A tyrosine at the end of a helix, with aspartates on either side and isoleucines nearby, marks this site on the target, a DNA polymerase beta domain protein region from Cyanophyceae. The binder is an antibody Fv. All structures, and all verdicts on whether binding rises, falls or holds, are computed rather than measured.

Target sequence: MNLEEKRAIVKITTQKLKEYLQDLYQDNLDRVILFGSQARGDAKFYSDIDVAIVLKNDFDFDAEIEKTSQFVADLCLDYDVLINRLFMSTGYYHTHQSALTRNLQQEGILL

Starting design: VH: EVQLLESGGGLVQPGGSLRLSCAASGFTFSSYDMSWVRQAPGKGLEWVSAISSNGGSTYYADSVKGRFTISRDNSKNTLYLQMNSLRAEDTAVYYCAKLQSPNDYWGQGTLVTVSS VL: DIQMTQSPSSLSASVGDRVTITCRASQSNYRFVNWYQQKPGKAPKLLIYADSLLKSGVPSRFSGSGSGTDFTLTISSLQPEDFATYYCQQSGSGGRRTFGQGTKVEIK

Co-folded model of the target and the binder:
């Protein structure tokens, strides 16, 4: 497997993850944002896939991780990828001023 | 070169037991989940069982659950399938497989025949 | 558990024909479909993975498409070496796999 094949896998797996999240969260899903090295275009072969999941309603982080864990684990194992999930609220995304939220807004790729 | 070599197939009577082995080489065996897939003569492919890379989780098709046990020995690069209470419908070629796309690998299979 | 239903179960076609094999999942689980080719006496060979990605070394006449519950393998111009049985396969939770029943392609 080469880097071009890895990039294709990253692209199609993140698209499938978006579809899964849309079904799981319905109207509660605000947006899904690819960020980090994959979004900047400087990912290495073993780079993680960093995904921000923005929800409209308040949430318990541990509950949302658990709810999505089996799907993400299956995807990661089947296609040899590592996916990091970062949950935040719509309010936090728009109003909180941090390096993270600036990077999401400046470098992130809306999925 | 990746190689998966199954052994331990043969003729066994209904209700009998058989243990299949799969010797792996050419990749880091302990890093990957492993699977057994079978194919009855003239029939399609049927997934049988899978085991996680560290052996901590095992999974079975309903048709074999309670009768078959998958295991692995990472120090010997070997995958196993213990088959108990064998039935005529278990007659098949059994493949050892690493099912991780796009780099899947399959052995050539070992024939298990369950017949009185 | 997801059931995968392939259609047709067999077909005959001439060299150069476009061949289409379909696979329907009993429900969507947002998992990928792979396509395998198997020749008599041989282990299956992966052709298409993640619904539509062509495995390296597989001829470009093979393509995969579909989403949700309906998936298609297409051979754009059938060649004599494409005589084989083709299987769709969908992944499930915890390493589970479900195969379609297979489609035998015979060359006229």
């Amino acid at each position: 497997m080469n880097l071009e094949e890895k990039r294709a896998i990253v692209k199609i797996t993140t698209q499938k993850l978006k579809e899964y999240l849309q079904d799981l969260y319905q109207d509660n899903l605000d947006r899904v944002i690819l960020f980090g090295s994959q979004a900047r275009g400087d990912a290495k072969f073993y780079s993680d896939i960093d995904v921000a999941i923005v929800l409209k309603n308040d949430f318990d982080f541990d509950a949302e991780i658990e709810k999505t864990s089996q799907f993400v684990a299956d995807l990661c194992l089947d296609y040899d990828v590592l996916i990091n999930r970062l949950f935040m609220s719509t309010g936090y995304y728009h109003t909180h001023q941090s390096a993270l939220t600036r990077n999401l807004q400046q470098e992130g790729i809306l999925l | 070169e990746v190689q998966l070599l199954e052994s331990g197939g043969g003729l066994v009577q209904p209700g009998g037991s058989l243990r299949l082995s799969c010797a792996a080489s050419g990749f880091t065996f302990s890093s990957y989940d492993m699977s057994w897939v079978r194919q009855a003569p003239g029939k399609g492919l049927e997934w049988v069982s899978a085991i996680s890379s560290n052996g901590g989780s095992t999974y079975y098709a309903d048709s074999v659950k309670g009768r078959f046990t998958i295991s692995r020995d990472n120090s010997k690069n070997t995958l196993y399938l213990q088959m108990n209470s064998l039935r005529a419908e278990d007659t098949a070629v059994y493949y050892c497989a690493k099912l991780q796309s796009p780099n899947d690998y399959w052995g050539q299979g070992t024939l298990v025949t369950v017949s009185s | 558990d997801i059931q995968m239903t392939q259609s047709p179960s067999s077909l005959s076609a001439s060299v150069g024909d476009r061949v289409t094999i379909t696979c329907r999942a009993s429900q969507s689980n947002y998992r990928f479909v792979n396509w395998y080719q198997q020749k008599p006496g041989k282990a299956p060979k992966l052709l298409i993975y993640a619904d539509s990605l062509l495995k390296s070394g597989v001829p470009s006449r093979f393509s995969g498409s579909g989403s949700g519950t309906d998936f298609t393998l297409t051979i754009s111009s059938l060649q004599p070496e494409d005589f084989a049985t083709y299987y769709c396969q969908q992944s499930g939770s915890g390493g589970r796999r479900t195969f379609g029943q297979g489609t035998k392609v015979e060359i006229k």

Numbering is sequential along each chain. Antibody residues are marked heavy or light, and unmarked residues belong to the target.

## Light 30 and 32

Light Tyr30 rests against Glu19, Tyr20, Asp23 and Phe71, while light Phe32 covers Ile12, Thr13, Lys16, Leu75 and Tyr79. What do light Y30F and F32I do together?

They are predicted to destabilize the complex, so the starting design stays. The pose shifts, and neither new residue holds a steady contact. Losing the hydroxyl, the aromatic ring or both could be responsible.

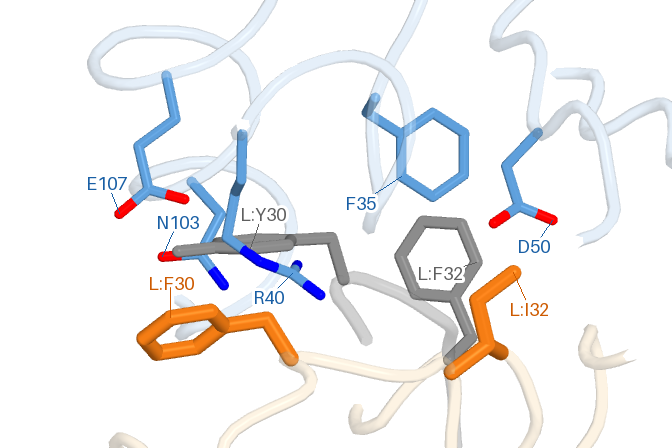
Light Y30F and F32I are overlaid near target Phe35, Arg40 and Asp50, with old side chains gray, new ones orange and target residues blue. The close-ups each come from a single predicted structure, whose polar contacts are dashed; the text counts only contacts that most of the models share.

## Light 31 and 32

Light Arg31 leans on Phe71 and forms a salt bridge with Asp74, and light Phe32 spans Ile12, Leu75 and their neighbors. How does light R31K with F32P fare?

The pair is predicted to destabilize the complex and is dropped. Lysine keeps both of arginine's partners, but proline reaches only Tyr79. Either mutation could carry the cost.

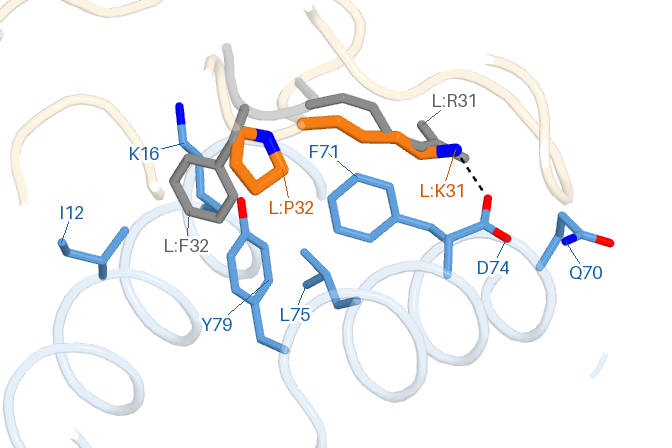
Light R31K and F32P appear with target Phe71, Asp74 and Tyr79.

## Heavy 101 and light 31

Heavy Ser101, in CDR-H3, touches Tyr79 and shares a backbone hydrogen bond with Asp78. What if heavy S101E accompanies light R31F, which replaces the arginine at Asp74?

This design is predicted to destabilize the complex. In a different pose, glutamate pairs with Lys16 and makes a backbone hydrogen bond to Tyr79, while phenylalanine finds no lasting partner. The new salt bridge may not repay the lost contacts.

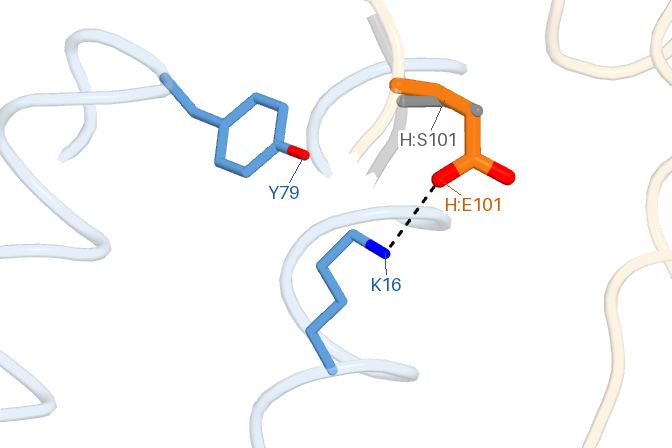
Heavy S101E is overlaid beside target Lys16 and Tyr79.

## Light 56

Light Ser56, in CDR-L2, just grazes Glu5. Does light S56D matter?

Yes, it is predicted to destabilize the complex. The aspartate sits close to Glu5, and the two negative charges probably repel.

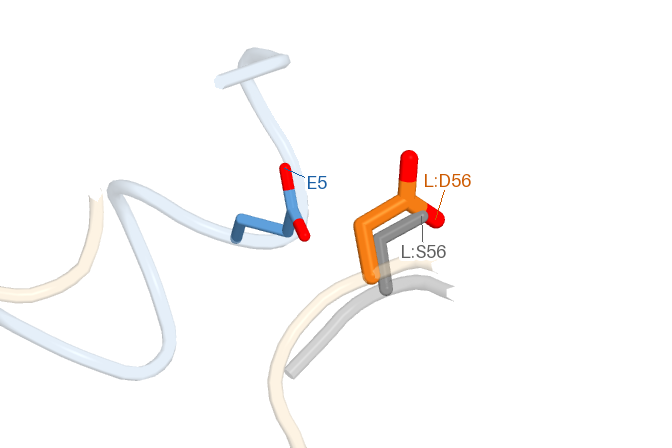
Light S56D is shown with target Glu5.

## Light 34

Light Asn34, in CDR-L1, hardly reaches Tyr79. What comes of lengthening it with light N34Q?

The mutation is predicted to stabilize the complex and joins the best design so far. Glutamine hydrogen-bonds to Tyr79, probably because its extra methylene brings the amide within range. Elsewhere, light Arg31 gains packing against Asp74, and light Ala50 loses its packing against Tyr79.

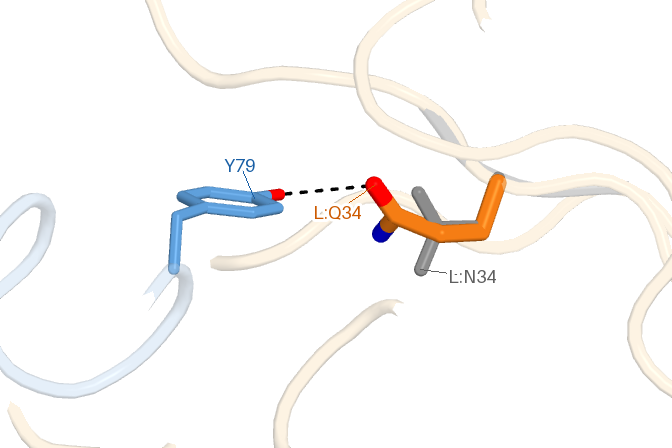
Light N34Q is shown with target Tyr79.

## Light 92 and 95

In CDR-L3, light Gly92 and Gly95 only brush Asp74. What follows from light G92A with G95P?

Together they are predicted to destabilize the complex greatly. Alanine still brushes Asp74, and proline has no steady contact. These small differences explain little, though the loop may need backbone shapes that glycine allows.

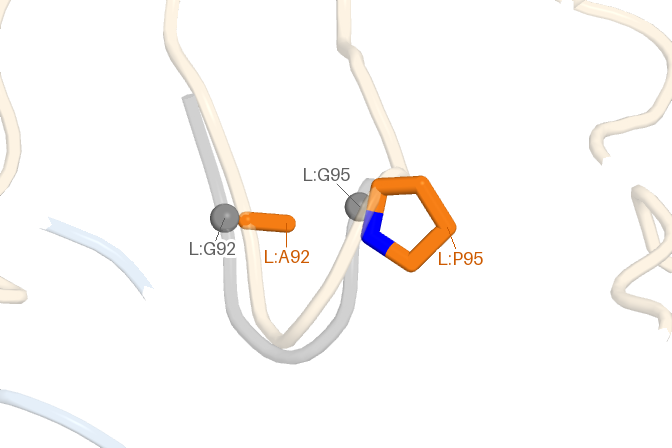
Light G92A and G95P are seen close up.

## A ring at light 31

Light Arg31 lies against Phe71 and pairs with Asp74. How does light R31Y compare?

Tyrosine is predicted to destabilize the complex severely, and no reliable pose emerges. A neutral ring presumably cannot replace arginine's pairing with the carboxylate.

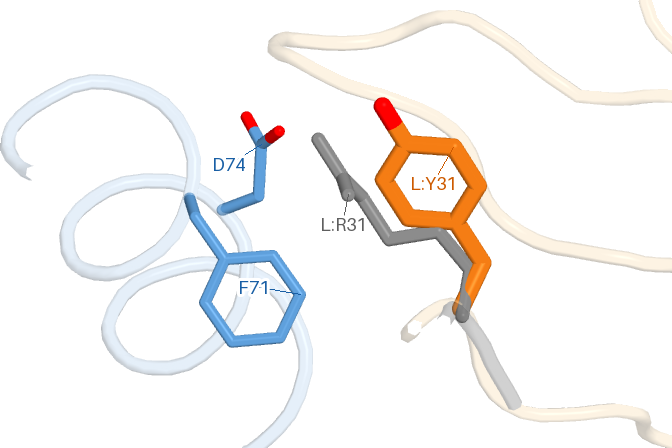
Light R31Y is overlaid beside target Phe71 and Asp74.

## An amine at light 31

Light R31K keeps a positive charge where arginine meets Phe71 and Asp74. What does it do alone?

It is predicted to destabilize the complex sharply. Both the packing and the salt bridge persist, so the contacts do not explain the loss. Arginine's flat guanidinium group may offer a geometry that lysine lacks.

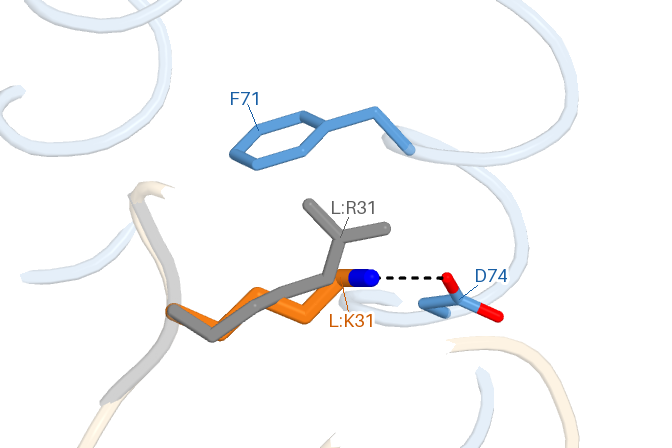
Light R31K appears with target Phe71 and Asp74.

## Light 30 and 93

Light Tyr30 now hydrogen-bonds to Asp23 on top of its packing, while light Ser93 skims Gln70 and Asp74. What happens with light Y30L and S93N?

The combination is predicted to destabilize the complex greatly, leaving the pose uncertain. Losing the tyrosine's ring and hydroxyl is a plausible cause, although the asparagine may contribute.

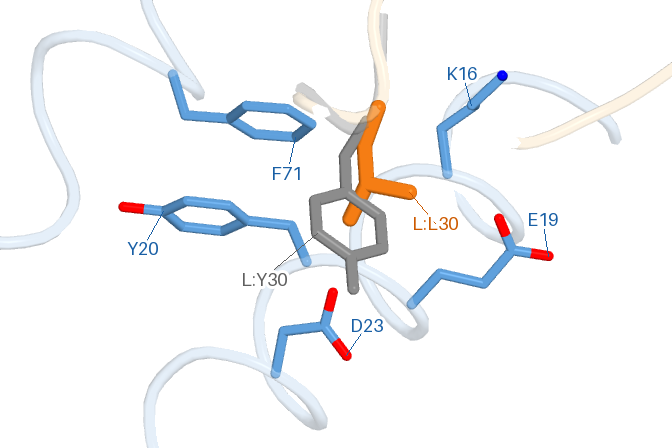
Light Y30L appears with target Glu19, Tyr20, Asp23 and Phe71.

## A branched residue at light 34

Light Gln34 hydrogen-bonds to Tyr79. How does the nonpolar replacement light Q34V fare?

Valine is predicted to destabilize the complex strongly, so glutamine stays. The new side chain scarcely meets Tyr79, although light Tyr49 and Ala50 gain contacts with it. Like asparagine, valine is probably too short, and it also lacks an amide.

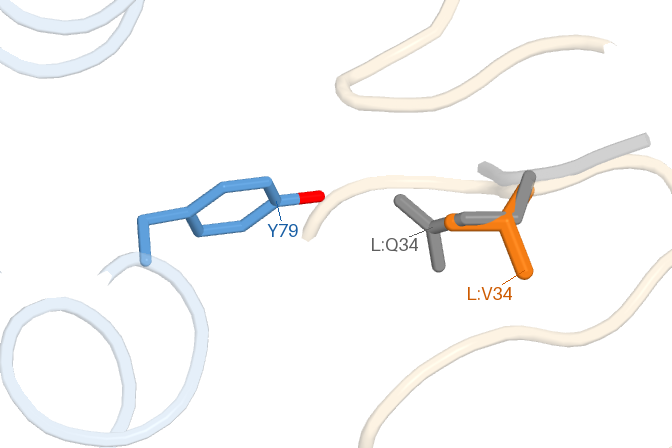
Light Q34V is shown with target Tyr79.

## Light 32 and 93

Light Phe32 contacts Ile12, Thr13, Lys16, Leu75 and Tyr79, and light Ser93 lies at the fringe of Gln70 and Asp74. What do light F32P and S93G bring?

They are predicted to stabilize the complex, and both are carried forward. Proline retains Lys16, Leu75 and Tyr79, glycine grazes Asp74, and light Gln34 and Tyr49 gain packing against Tyr79. Proline may help set the shape of CDR-L1, but neither mutation can be credited alone. The earlier loss with proline may reflect its partner, light R31K.

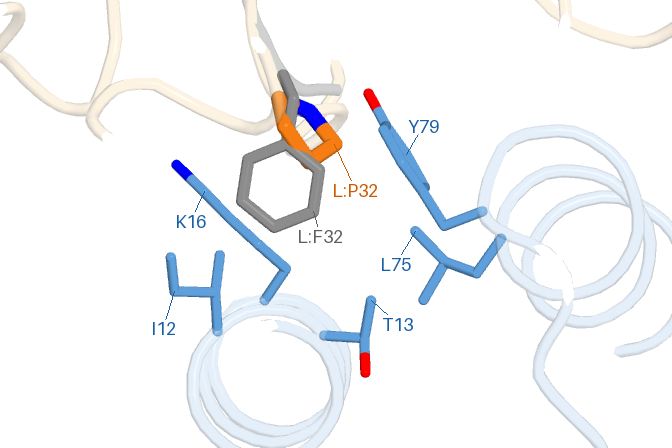
Light F32P appears with target Ile12, Thr13, Lys16, Leu75 and Tyr79.

## Light 31 and 91

Light Arg31 still engages Phe71 and Asp74, and light Ser91 makes faint contact with Asp74 and Asp78. What is the effect of light R31Q with S91E?

This design is predicted to destabilize the complex severely and yields no dependable pose. Removing a positive charge while adding a negative one probably suits these aspartates poorly.

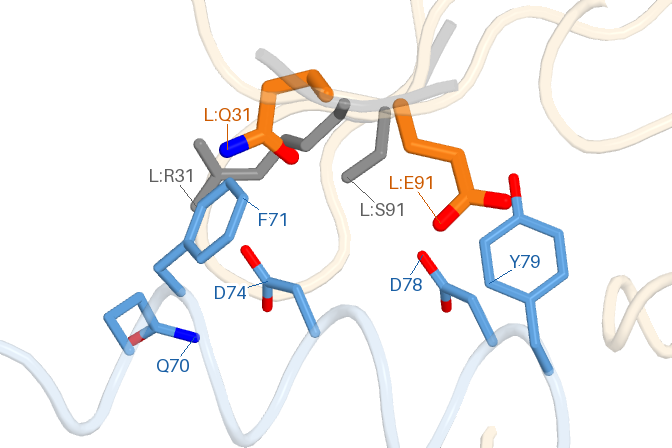
Light R31Q and S91E are overlaid near target Phe71, Asp74 and Asp78.

## An amide at light 32

Light Pro32 sits against Lys16, Leu75 and Tyr79. Where does light P32Q lead?

Glutamine is predicted to destabilize the complex greatly. The antibody adopts another pose, in which this residue merely brushes Leu86. A flexible polar side chain may fit badly on a patch that accepts phenylalanine or proline.

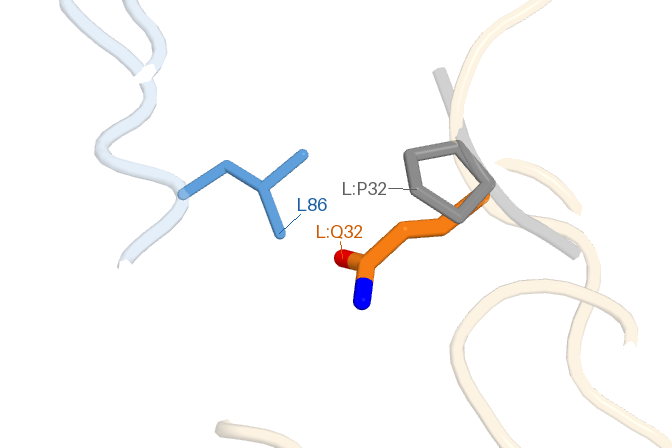
Light P32Q is overlaid near target Leu86.

## An amide at light 31

Light R31N puts a short, neutral residue where arginine contacts Phe71 and Asp74. How does the complex respond?

The mutation is predicted to destabilize it. Asparagine hardly reaches either partner, and a new hydrogen bond from light Ser91 to Asp78 apparently fails to compensate.

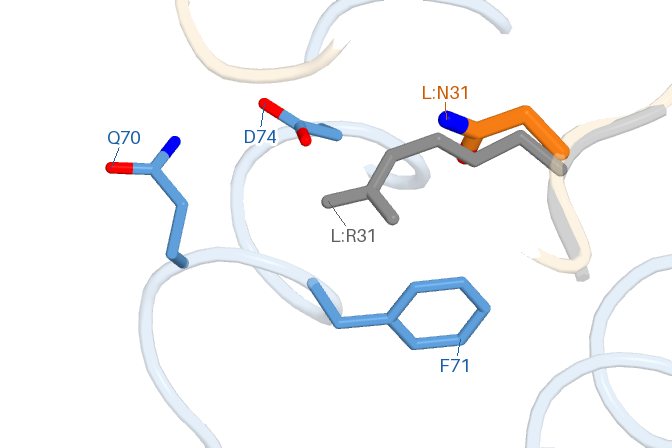
Light R31N appears with target Gln70, Phe71 and Asp74.

## Light 50

Light Ala50, in CDR-L2, rests on Ile12. What does the added bulk of light A50L do?

Leucine is predicted to stabilize the complex and is kept. It contacts Ile9, Ile12, Thr13 and Tyr79, while light Tyr49 gives up its packing on Tyr79. The larger side chain likely fills a mostly nonpolar space that alanine leaves open.

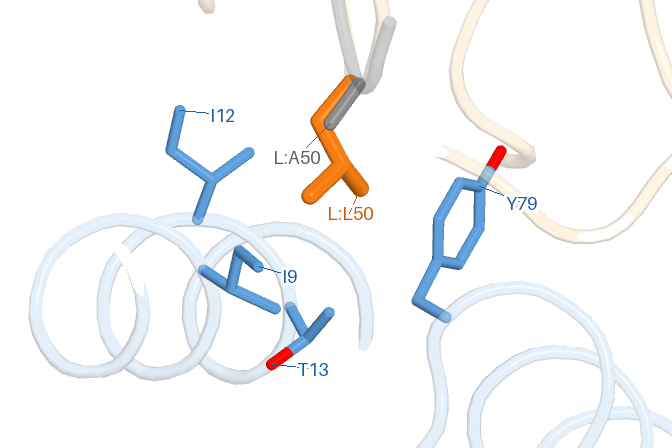
Light A50L appears with target Ile9, Ile12, Thr13 and Tyr79.

## A ring at heavy 101

Heavy Ser101 bonds to the backbone of Asp78 and touches Tyr79. What results from heavy S101W?

Tryptophan is predicted to destabilize the complex sharply. It keeps both contacts and adds packing against Asp78, to which light Ser91 also gains a hydrogen bond. The contacts do not account for the loss, though crowding is possible.

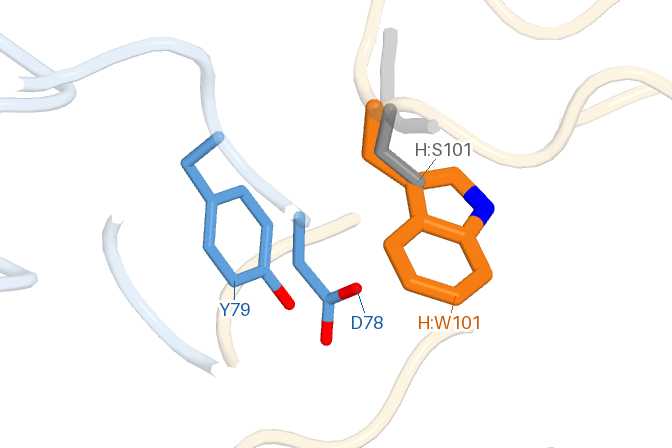
Heavy S101W appears with target Asp78 and Tyr79.

## What the predictions favor

The best design overall carries light F32P, N34Q, A50L and S93G, and is predicted to form a far more stable complex than the starting design.

Final design: VH: EVQLLESGGGLVQPGGSLRLSCAASGFTFSSYDMSWVRQAPGKGLEWVSAISSNGGSTYYADSVKGRFTISRDNSKNTLYLQMNSLRAEDTAVYYCAKLQSPNDYWGQGTLVTVSS VL: DIQMTQSPSSLSASVGDRVTITCRASQSNYRPVQWYQQKPGKAPKLLIYLDSLLKSGVPSRFSGSGSGTDFTLTISSLQPEDFATYYCQQSGGGGRRTFGQGTKVEIK

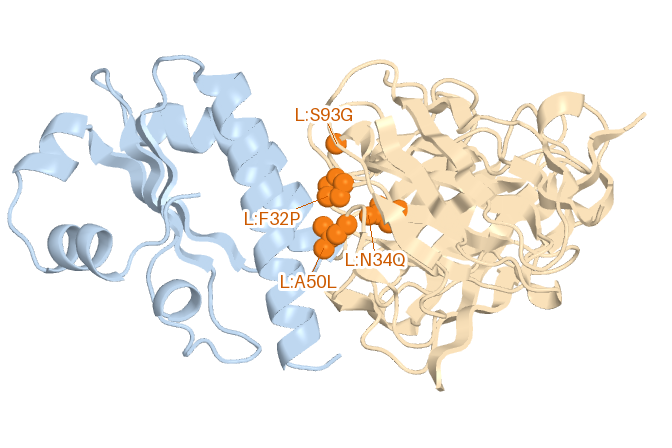
The whole final complex shows the target in pale blue, the binder in pale orange and side chains that differ from the start as orange spheres.

The predictions favor surrounding Tyr79 with a hydrogen-bonding glutamine at light 34, a nonpolar leucine at light 50, a small serine at heavy 101, and proline at light 32 accompanied by glycine at light 93. At Asp74 and Phe71 they favor light Arg31, which even lysine does not match. Light Tyr30 supplies ring packing and a hydrogen bond to Asp23, though it is only ever changed alongside another residue.

The modelled interface also pairs light Arg97 with Asp78 and light Asp51 with Lys16, and sets light Leu53 against Ala8, Ile9 and Ile12. No design tests these three positions.

The predictions argue against an acid near Glu5, a more negative surface facing Asp74 and Asp78, glutamine at light 32, bulk at heavy 101, and replacing light Gly92 and Gly95 together.